How can a small protein grip a surface where hydrophobic side chains lie among charged groups and exposed backbone? This site on a CheW-like domain-containing protein from Bacillaceae asks a binder to cover the former while giving the latter partners in place of water. The binder here is a 77-residue minibinder. All structures and changes in binding described are predictions rather than measurements.

Target sequence: MDKYVIFRVEREQYAVSIAYVVSIEKMTEPTAVPHMPDYMAGVVRIRGELVPVLDMRELLYGRAIEETDQTRLIVAAVDGLSVAFIVDEAKEIADIEPEAIKPLQLMSAERTPYVVGMAAQADRLLTVLDPRVLFAHLDEAEEIREQVAAAQAAARAGETV

Starting binder: QPPIYEYRGYNYVYHLRPLPDGRVKVFVKIWAVGADEYDTANWDWIVFEREADPDETEAERALRVGREAYARLMAQR

In silico complex, binder last:
């Protein structure tokens, strides 16, 4: 029995295992990074670390999120990096039985490897995501890692002078 | 449906996840008493880690979790 954060992007509901979740934050304005893809909203400082911020609506649906009072950042640990995902709403933490998660058909799974599967739970359908696979599948993943590392190093050098 | 607790004017529910090192990760959803509980804009989320305490009663745990979540929530404001 694993626990998941349930969240909404656009009109659909998603789930991410709490094993990956570092924090859930209210939206703050990211600092833009030049020459990055549209889904890269920028960087924010969270608990002393610079964290890249990715717009989930842009990633999944090709249009920027419209911020509301419900907008949240889900911060996840992604192989040595914290990454913040902008979502339209963070709804709850729920238990999902592993057996309830139905994998996608083979061709669909190859196109969206970050989708662990679909779970029907009570009155809703949840798309279960693996944030590590999602991030690793971005064409710009290495560039984002490099930009964050450079920005973090610059910030630390300024603090220790 | 997890129990709803109250501390210093806030309602909260919490969830625990054991960590490999023997610590516990705590997720707290917290909202002001009297706020519309169906509007997720009113919810704050507090995540922290603590030492496991096997002698702790549920009442003691709920109070300690609430106290910690409240302190962290106020520090954000």
């Amino acid at each position: 029995m694993d626990k998941y954060v349930i969240f909404r992007v656009e009109r659909e509901q998603y789930a991410v295992s709490i094993a990956y979740v570092v924090s859930i934050e209210k939206m703050t304005e990211p600092t833009a990074v030049p020459h990055m893809p549209d889904y890269m909203a920028g960087v924010v400082r969270i608990r002393g670390e610079l964290v890249p911020v990715l717009d989930m609506r842009e990633l999944l649906y090709g249009r920027a999120i419209e911020e509301t009072d419900q907008t949240r950042l889900i911060v996840a640990a992604v192989d040595g990096l914290s990454v913040a995902f902008i979502v339209d709403e963070a709804k709850e933490i729920a238990d999902i039985e592993p057996e309830a998660i139905k994998p996608l058909q083979l061709m669909s799974a190859e196109r969206t490897p970050y989708v662990v599967g679909m779970a029907a739970q009570a009155d809703r359908l949840l798309t279960v995501l693996d944030p590590r696979v999602l991030f690793a599948h971005l064409d710009e993943a290495e560039e984002i890692r490099e930009q964050v590392a450079a920005a973090q190093a610059a910030a630390r050098a300024g603090e220790t002078v | 449906q997890p129990p709803i607790y109250e501390y210093r004017g806030y309602n909260y529910v919490y969830h625990l996840r054991p960590l490999p090192d023997g610590r516990v990760k705590v997720f707290v959803k917290i909202w002001a008493v009297g706020a519309d509980e169906y509007d997720t804009a009113n919810w704050d989320w507090i995540v922290f880690e603590r030492e496991a305490d096997p002698d702790e009663t549920e009442a003691e745990r709920a109070l300690r979790v609430g106290r910690e979540a409240y302190a962290r929530l106020m520090a954000q404001r």

Each candidate makes one replacement in the template, the best binder so far, and is compared with it. The template changes only where stated.

## Candidate 1: A41L

Problem: What follows when A41L enlarges a small side chain in the binder's loop?

Solution: The candidate ranks far lower. Ala41 rests against target Asp69 and Gln70, and its backbone hydrogen-bonds to target Arg72. With leucine, no reliable bound arrangement emerges, so crowding by the branched side chain is only a possible explanation.

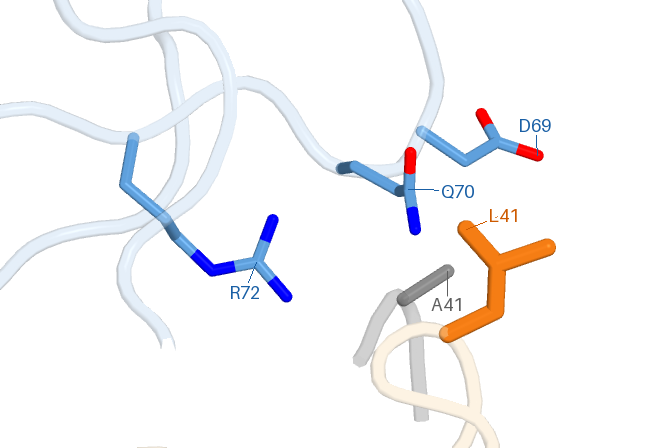
A41L is shown with the old side chain gray, the new one orange, and target Asp69, Gln70 and Arg72 blue. Only one of the repeated predictions is pictured each time, with dashes for its possible hydrogen bonds; the text counts only contacts that most of the models share.

## Candidate 2: T40K

Problem: How does a positive charge in the same loop, T40K, affect binding?

Solution: It is predicted to be neutral. Thr40 hydrogen-bonds to target Gln70 and Glu89 and, through its backbone, Arg72. Lysine keeps contact with the first two and forms a salt bridge with Glu89, but binder positions 40 and 41 lose their backbone bonds to Arg72. Binder Lys25 and Trp45 gain bonds to the target backbone, so gains and losses plausibly cancel.

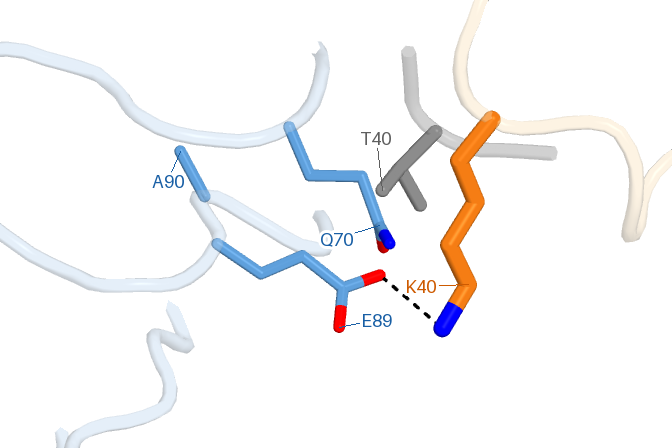
T40K appears beside target Gln70, Glu89 and Ala90.

## Candidate 3: H15Q

Problem: H15Q exchanges a ring for a flexible amide on the binder's second strand. How does it fare?

Solution: It is predicted to bind much more weakly. His15 lies against target Lys3 and Ile93. Glutamine touches both and adds a hydrogen bond to Lys3, so the contacts do not explain the drop.

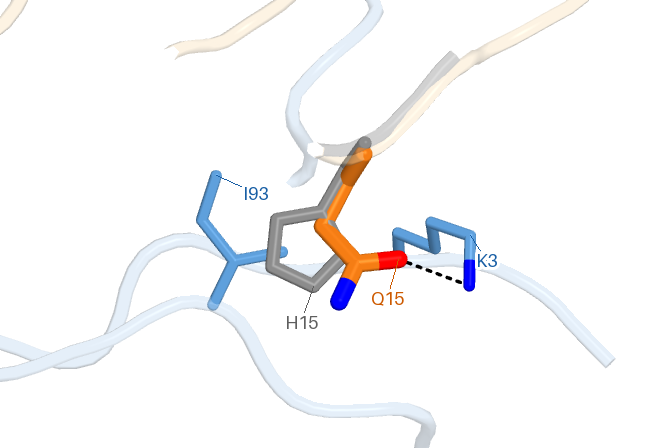
H15Q is drawn with target Lys3 and Ile93.

## Candidate 4: K29R

Problem: K29R keeps the positive charge at a third-strand position. Does the choice of side chain matter?

Solution: This candidate ranks far higher and becomes the template. Lys29 only grazes target Lys91, arginine makes no persistent target contact, and binder Trp45 loses its contact with target Ala90. These changes offer no clear reason for so large a gain.

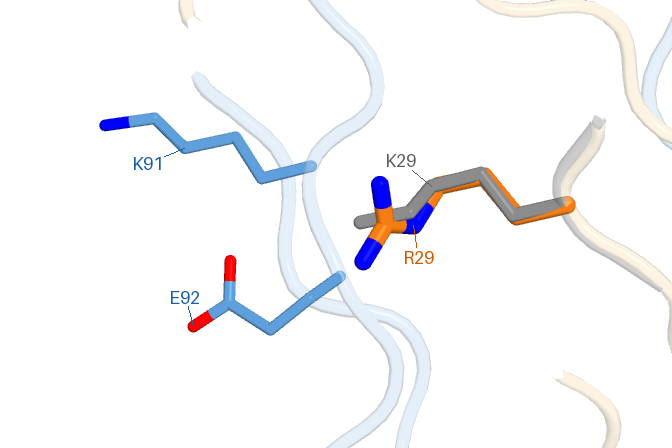
K29R is shown near target Lys91 and Glu92.

## Candidate 5: T40H

Problem: What does T40H do by placing an imidazole ring in the loop?

Solution: It is expected to reduce affinity greatly. Histidine retains threonine's hydrogen bonds with target Glu89 and Arg72 but not the one with Gln70, which also loses contact with binder Ala41. Binder Trp45 regains target Ala90, yet the ring seems to disturb the loop's fit around Gln70.

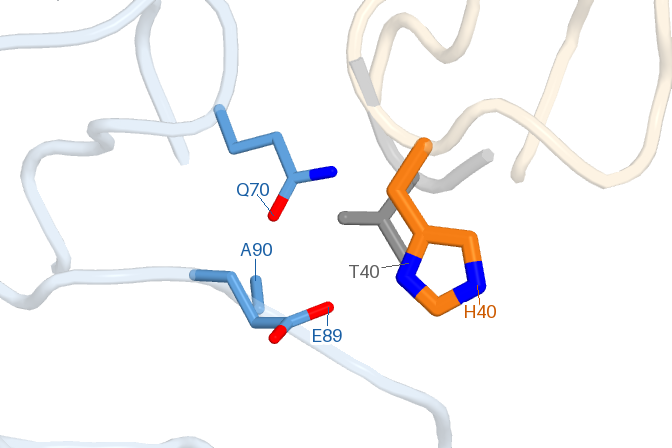
T40H is pictured with target Gln70, Glu89 and Ala90.

## Candidate 6: H15N

Problem: Where does H15N, a shorter amide on the second strand, rank?

Solution: It ranks lower than the template. Like glutamine, asparagine preserves histidine's contacts with target Lys3 and Ile93 and adds a hydrogen bond to Lys3. A bond to a lysine already well served by water may be worth less than the ring's shape.

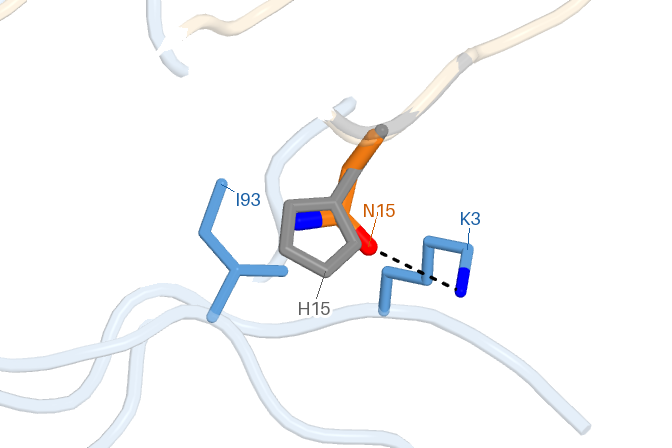
H15N appears with target Lys3 and Ile93.

## Candidate 7: R17L

Problem: R17L trades a charged side chain for a hydrophobic one on the second strand. What results?

Solution: The candidate is predicted to bind more tightly, and R17L joins K29R in the template. Arginine and leucine both lean on target Ile18 and Ala19, which lie in a helix. Leucine probably suits this nonpolar patch because it covers it without bringing a charge along.

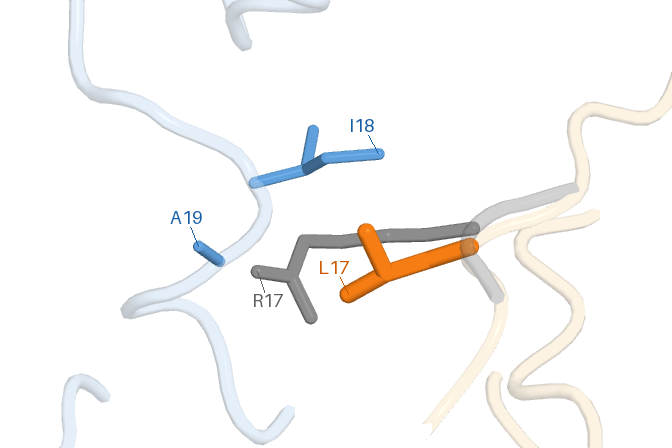
R17L is shown against target Ile18 and Ala19.

## Candidate 8: F27Y

Problem: What is the effect of F27Y, which adds a hydroxyl to a third-strand ring?

Solution: It is predicted to be deleterious. Phe27 sits among target Ile18, Val21 and Ile93. Tyrosine keeps these contacts and hydrogen-bonds to the backbones of Ile18 and Val21, while binder Val47 loses target Ser23. The new bonds may not repay the cost of stripping water from the hydroxyl.

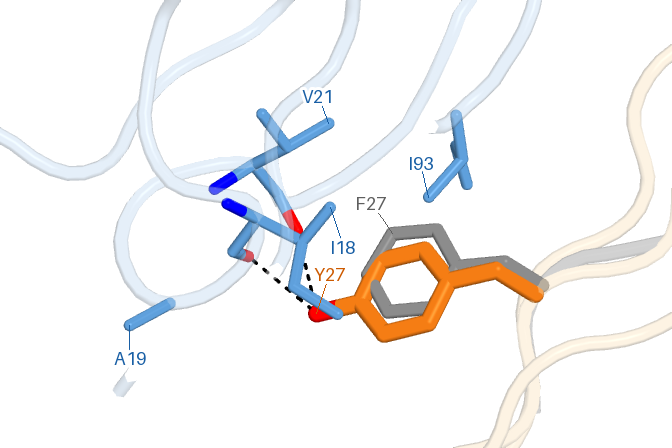
F27Y is drawn among target Ile18, Ala19, Val21 and Ile93.

## Candidate 9: K25A

Problem: K25A trims a third-strand lysine to a methyl group. How does the binder respond?

Solution: By the model, it is far less likely to bind. Lys25 donates a hydrogen bond to the backbone of target Val21, which alanine's side chain cannot do. The variant cannot be placed on the target with confidence, suggesting that lysine helps anchor the complex.

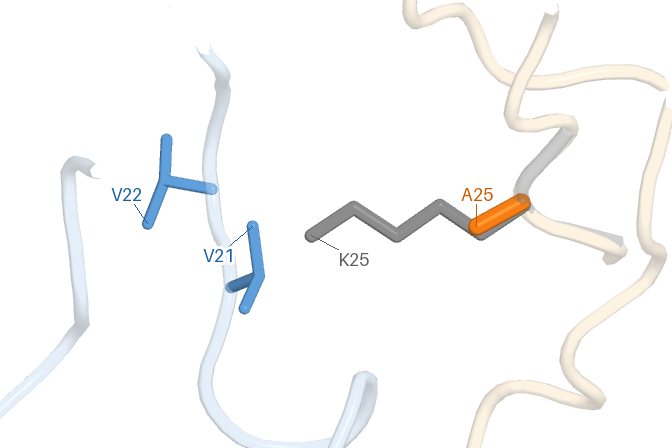
K25A is laid onto the template's pose beside target Val21 and Val22.

## Candidate 10: H15V

Problem: Valine generally favors strands. What happens with H15V?

Solution: The replacement is expected to reduce affinity. Valine touches target Lys3 and Ile93 just as histidine does, so no missing partner accounts for the result. With both amides also ranking lower, histidine's flat ring may simply fit this surface best.

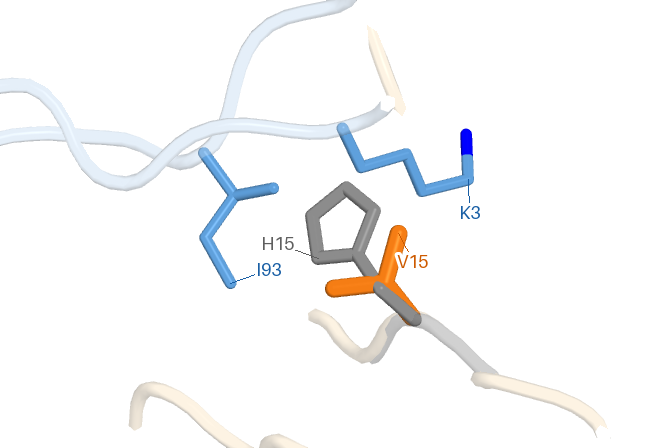
H15V is pictured beside target Lys3 and Ile93.

## Candidate 11: K25Q

Problem: How does K25Q, polar but uncharged, compare with the template?

Solution: It ranks far lower. Glutamine only brushes target Val21, and lysine's hydrogen bond to that backbone disappears. Together with the alanine result, this suggests that the position needs lysine's reach, its charge, or both.

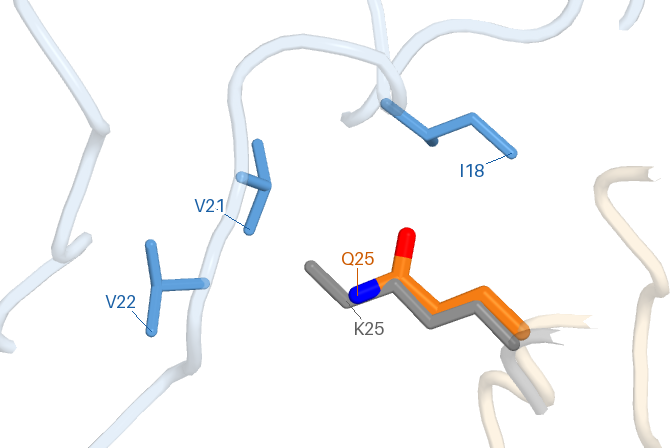
K25Q appears with target Ile18, Val21 and Val22.

## Candidate 12: A41Q

Problem: A41Q puts a longer, polar side chain in the loop. What is the prediction?

Solution: The candidate is predicted to bind more weakly. Glutamine maintains alanine's contacts with target Asp69 and Gln70 and the backbone bond to Arg72, but finds no new partner. Since leucine also ranks lower, the loop appears to prefer a small residue here.

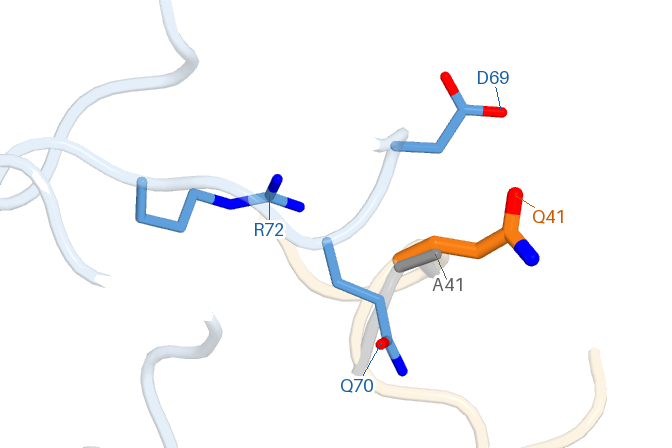
A41Q is shown with target Asp69, Gln70 and Arg72.

## Candidate 13: F27L

Problem: What changes when F27L substitutes an aliphatic side chain for the third-strand ring?

Solution: The ranking is about the same, and the template keeps Phe27. Leucine touches target Ile18 and Ile93 but no longer Val21. Binder Lys25 gains hydrogen bonds to the backbones of target Ile18 and Ala19, while binder Trp45 trades target Glu92 for Ala90. These adjustments may offset the smaller hydrophobic surface.

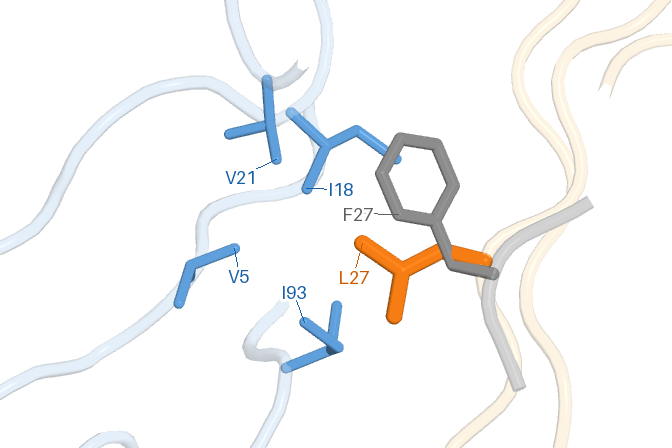
F27L is drawn among target Val5, Ile18, Val21 and Ile93.

## Candidate 14: T40H

Problem: How does T40H behave now that the template carries Leu17?

Solution: Again it is predicted to be strongly deleterious. Of threonine's hydrogen bonds to target Gln70, Arg72 and Glu89, histidine keeps only the last. As before, binder Ala41 loses target Gln70 and binder Trp45 gains target Ala90. The repetition supports a local misfit in the loop.

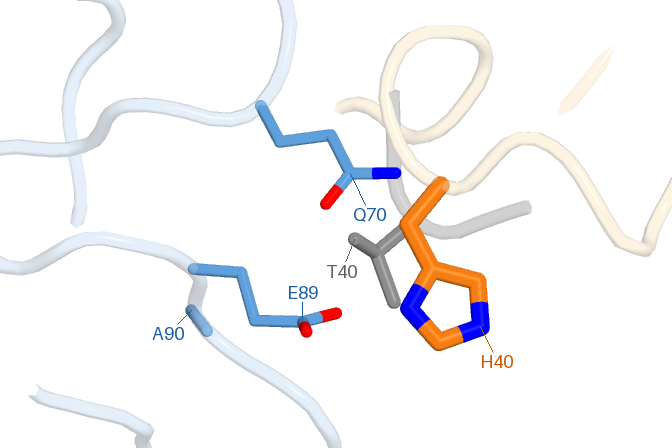
T40H appears alongside target Gln70, Glu89 and Ala90.

## Candidate 15: W43N

Problem: W43N replaces a bulky aromatic loop residue with a small amide. What follows?

Solution: It is expected to enhance affinity and enters the template. Asparagine gives up tryptophan's contact with target Lys91 but preserves the backbone bond to target Arg72. Binder Arg29 now meets target Glu92, and binder Trp45 regains target Ala90. Removing bulk may let these neighbors settle against the target strand.

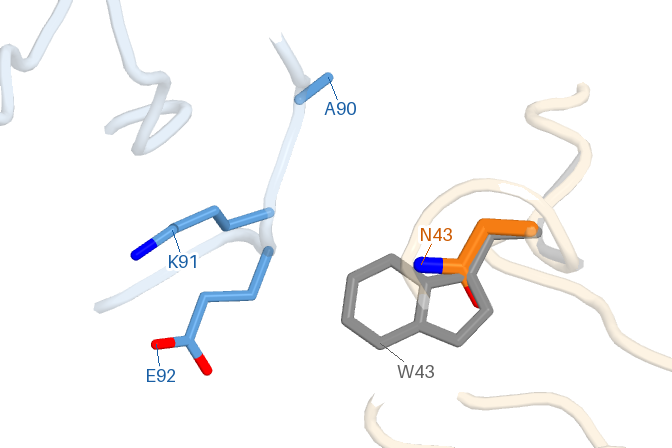
W43N is pictured with target Ala90, Lys91 and Glu92.

## Candidate 16: V47I

Problem: What does one extra carbon on the fourth strand, V47I, do?

Solution: It is predicted to be neutral, so valine stays. Both side chains touch target Ser23, although the isoleucine variant lacks valine's backbone hydrogen bond to target Arg47. The extra carbon finds no new partner, and the lost bond apparently has little net cost.

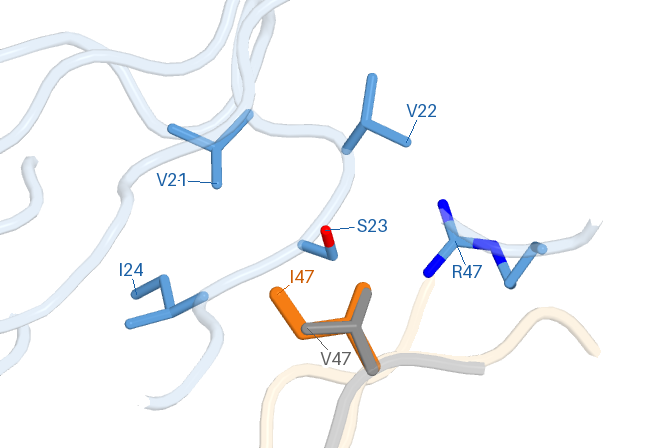
V47I is shown near target Val21, Val22, Ser23, Ile24 and Arg47.

## What the target wants

The best design carries R17L/K29R/W43N and ranks far higher than the start, with a confidently predicted interface.

Final binder: QPPIYEYRGYNYVYHLLPLPDGRVKVFVRIWAVGADEYDTANNDWIVFEREADPDETEAERALRVGREAYARLMAQR

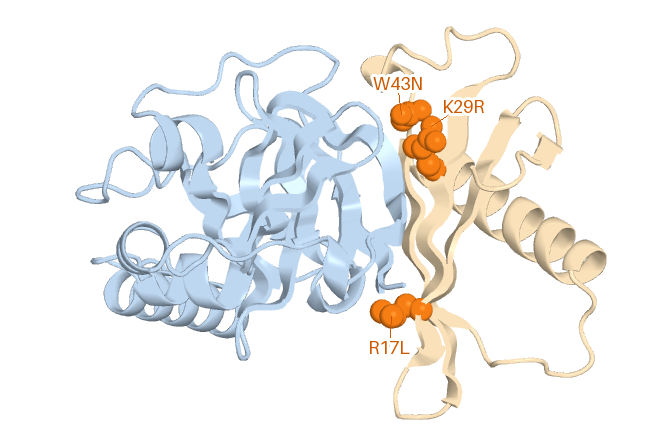
The final complex shows the target in pale blue, the binder in pale orange, and side chains that differ from the start as orange spheres.

The predictions favor hydrophobic cover for target Ile18, Val21 and Ile93: leucine at binder position 17, and phenylalanine or leucine at 27. Beside these, they favor histidine at 15 and lysine at 25, the latter reaching the target backbone. Binder Trp45 spans target Ile24 and Ala90 through Ile93, and binder Asp44 forms a salt bridge with target Lys26, though neither is tested by replacement.

In the binder's loop, the preference is for compact residues that keep backbone bonds to target Arg72: threonine at 40, alanine at 41 and asparagine at 43. Lysine is tolerated at 40, perhaps because it pairs with target Glu89. Arginine is strongly favored over lysine at 29, for unclear reasons, while 47 accepts valine or isoleucine.

The predictions argue against shortening binder Lys25, enlarging Ala41, placing histidine at 40, adding a hydroxyl at 27, or exchanging His15 for an amide or valine. An added hydrogen bond is not enough in itself, as several candidates gain one and still rank lower.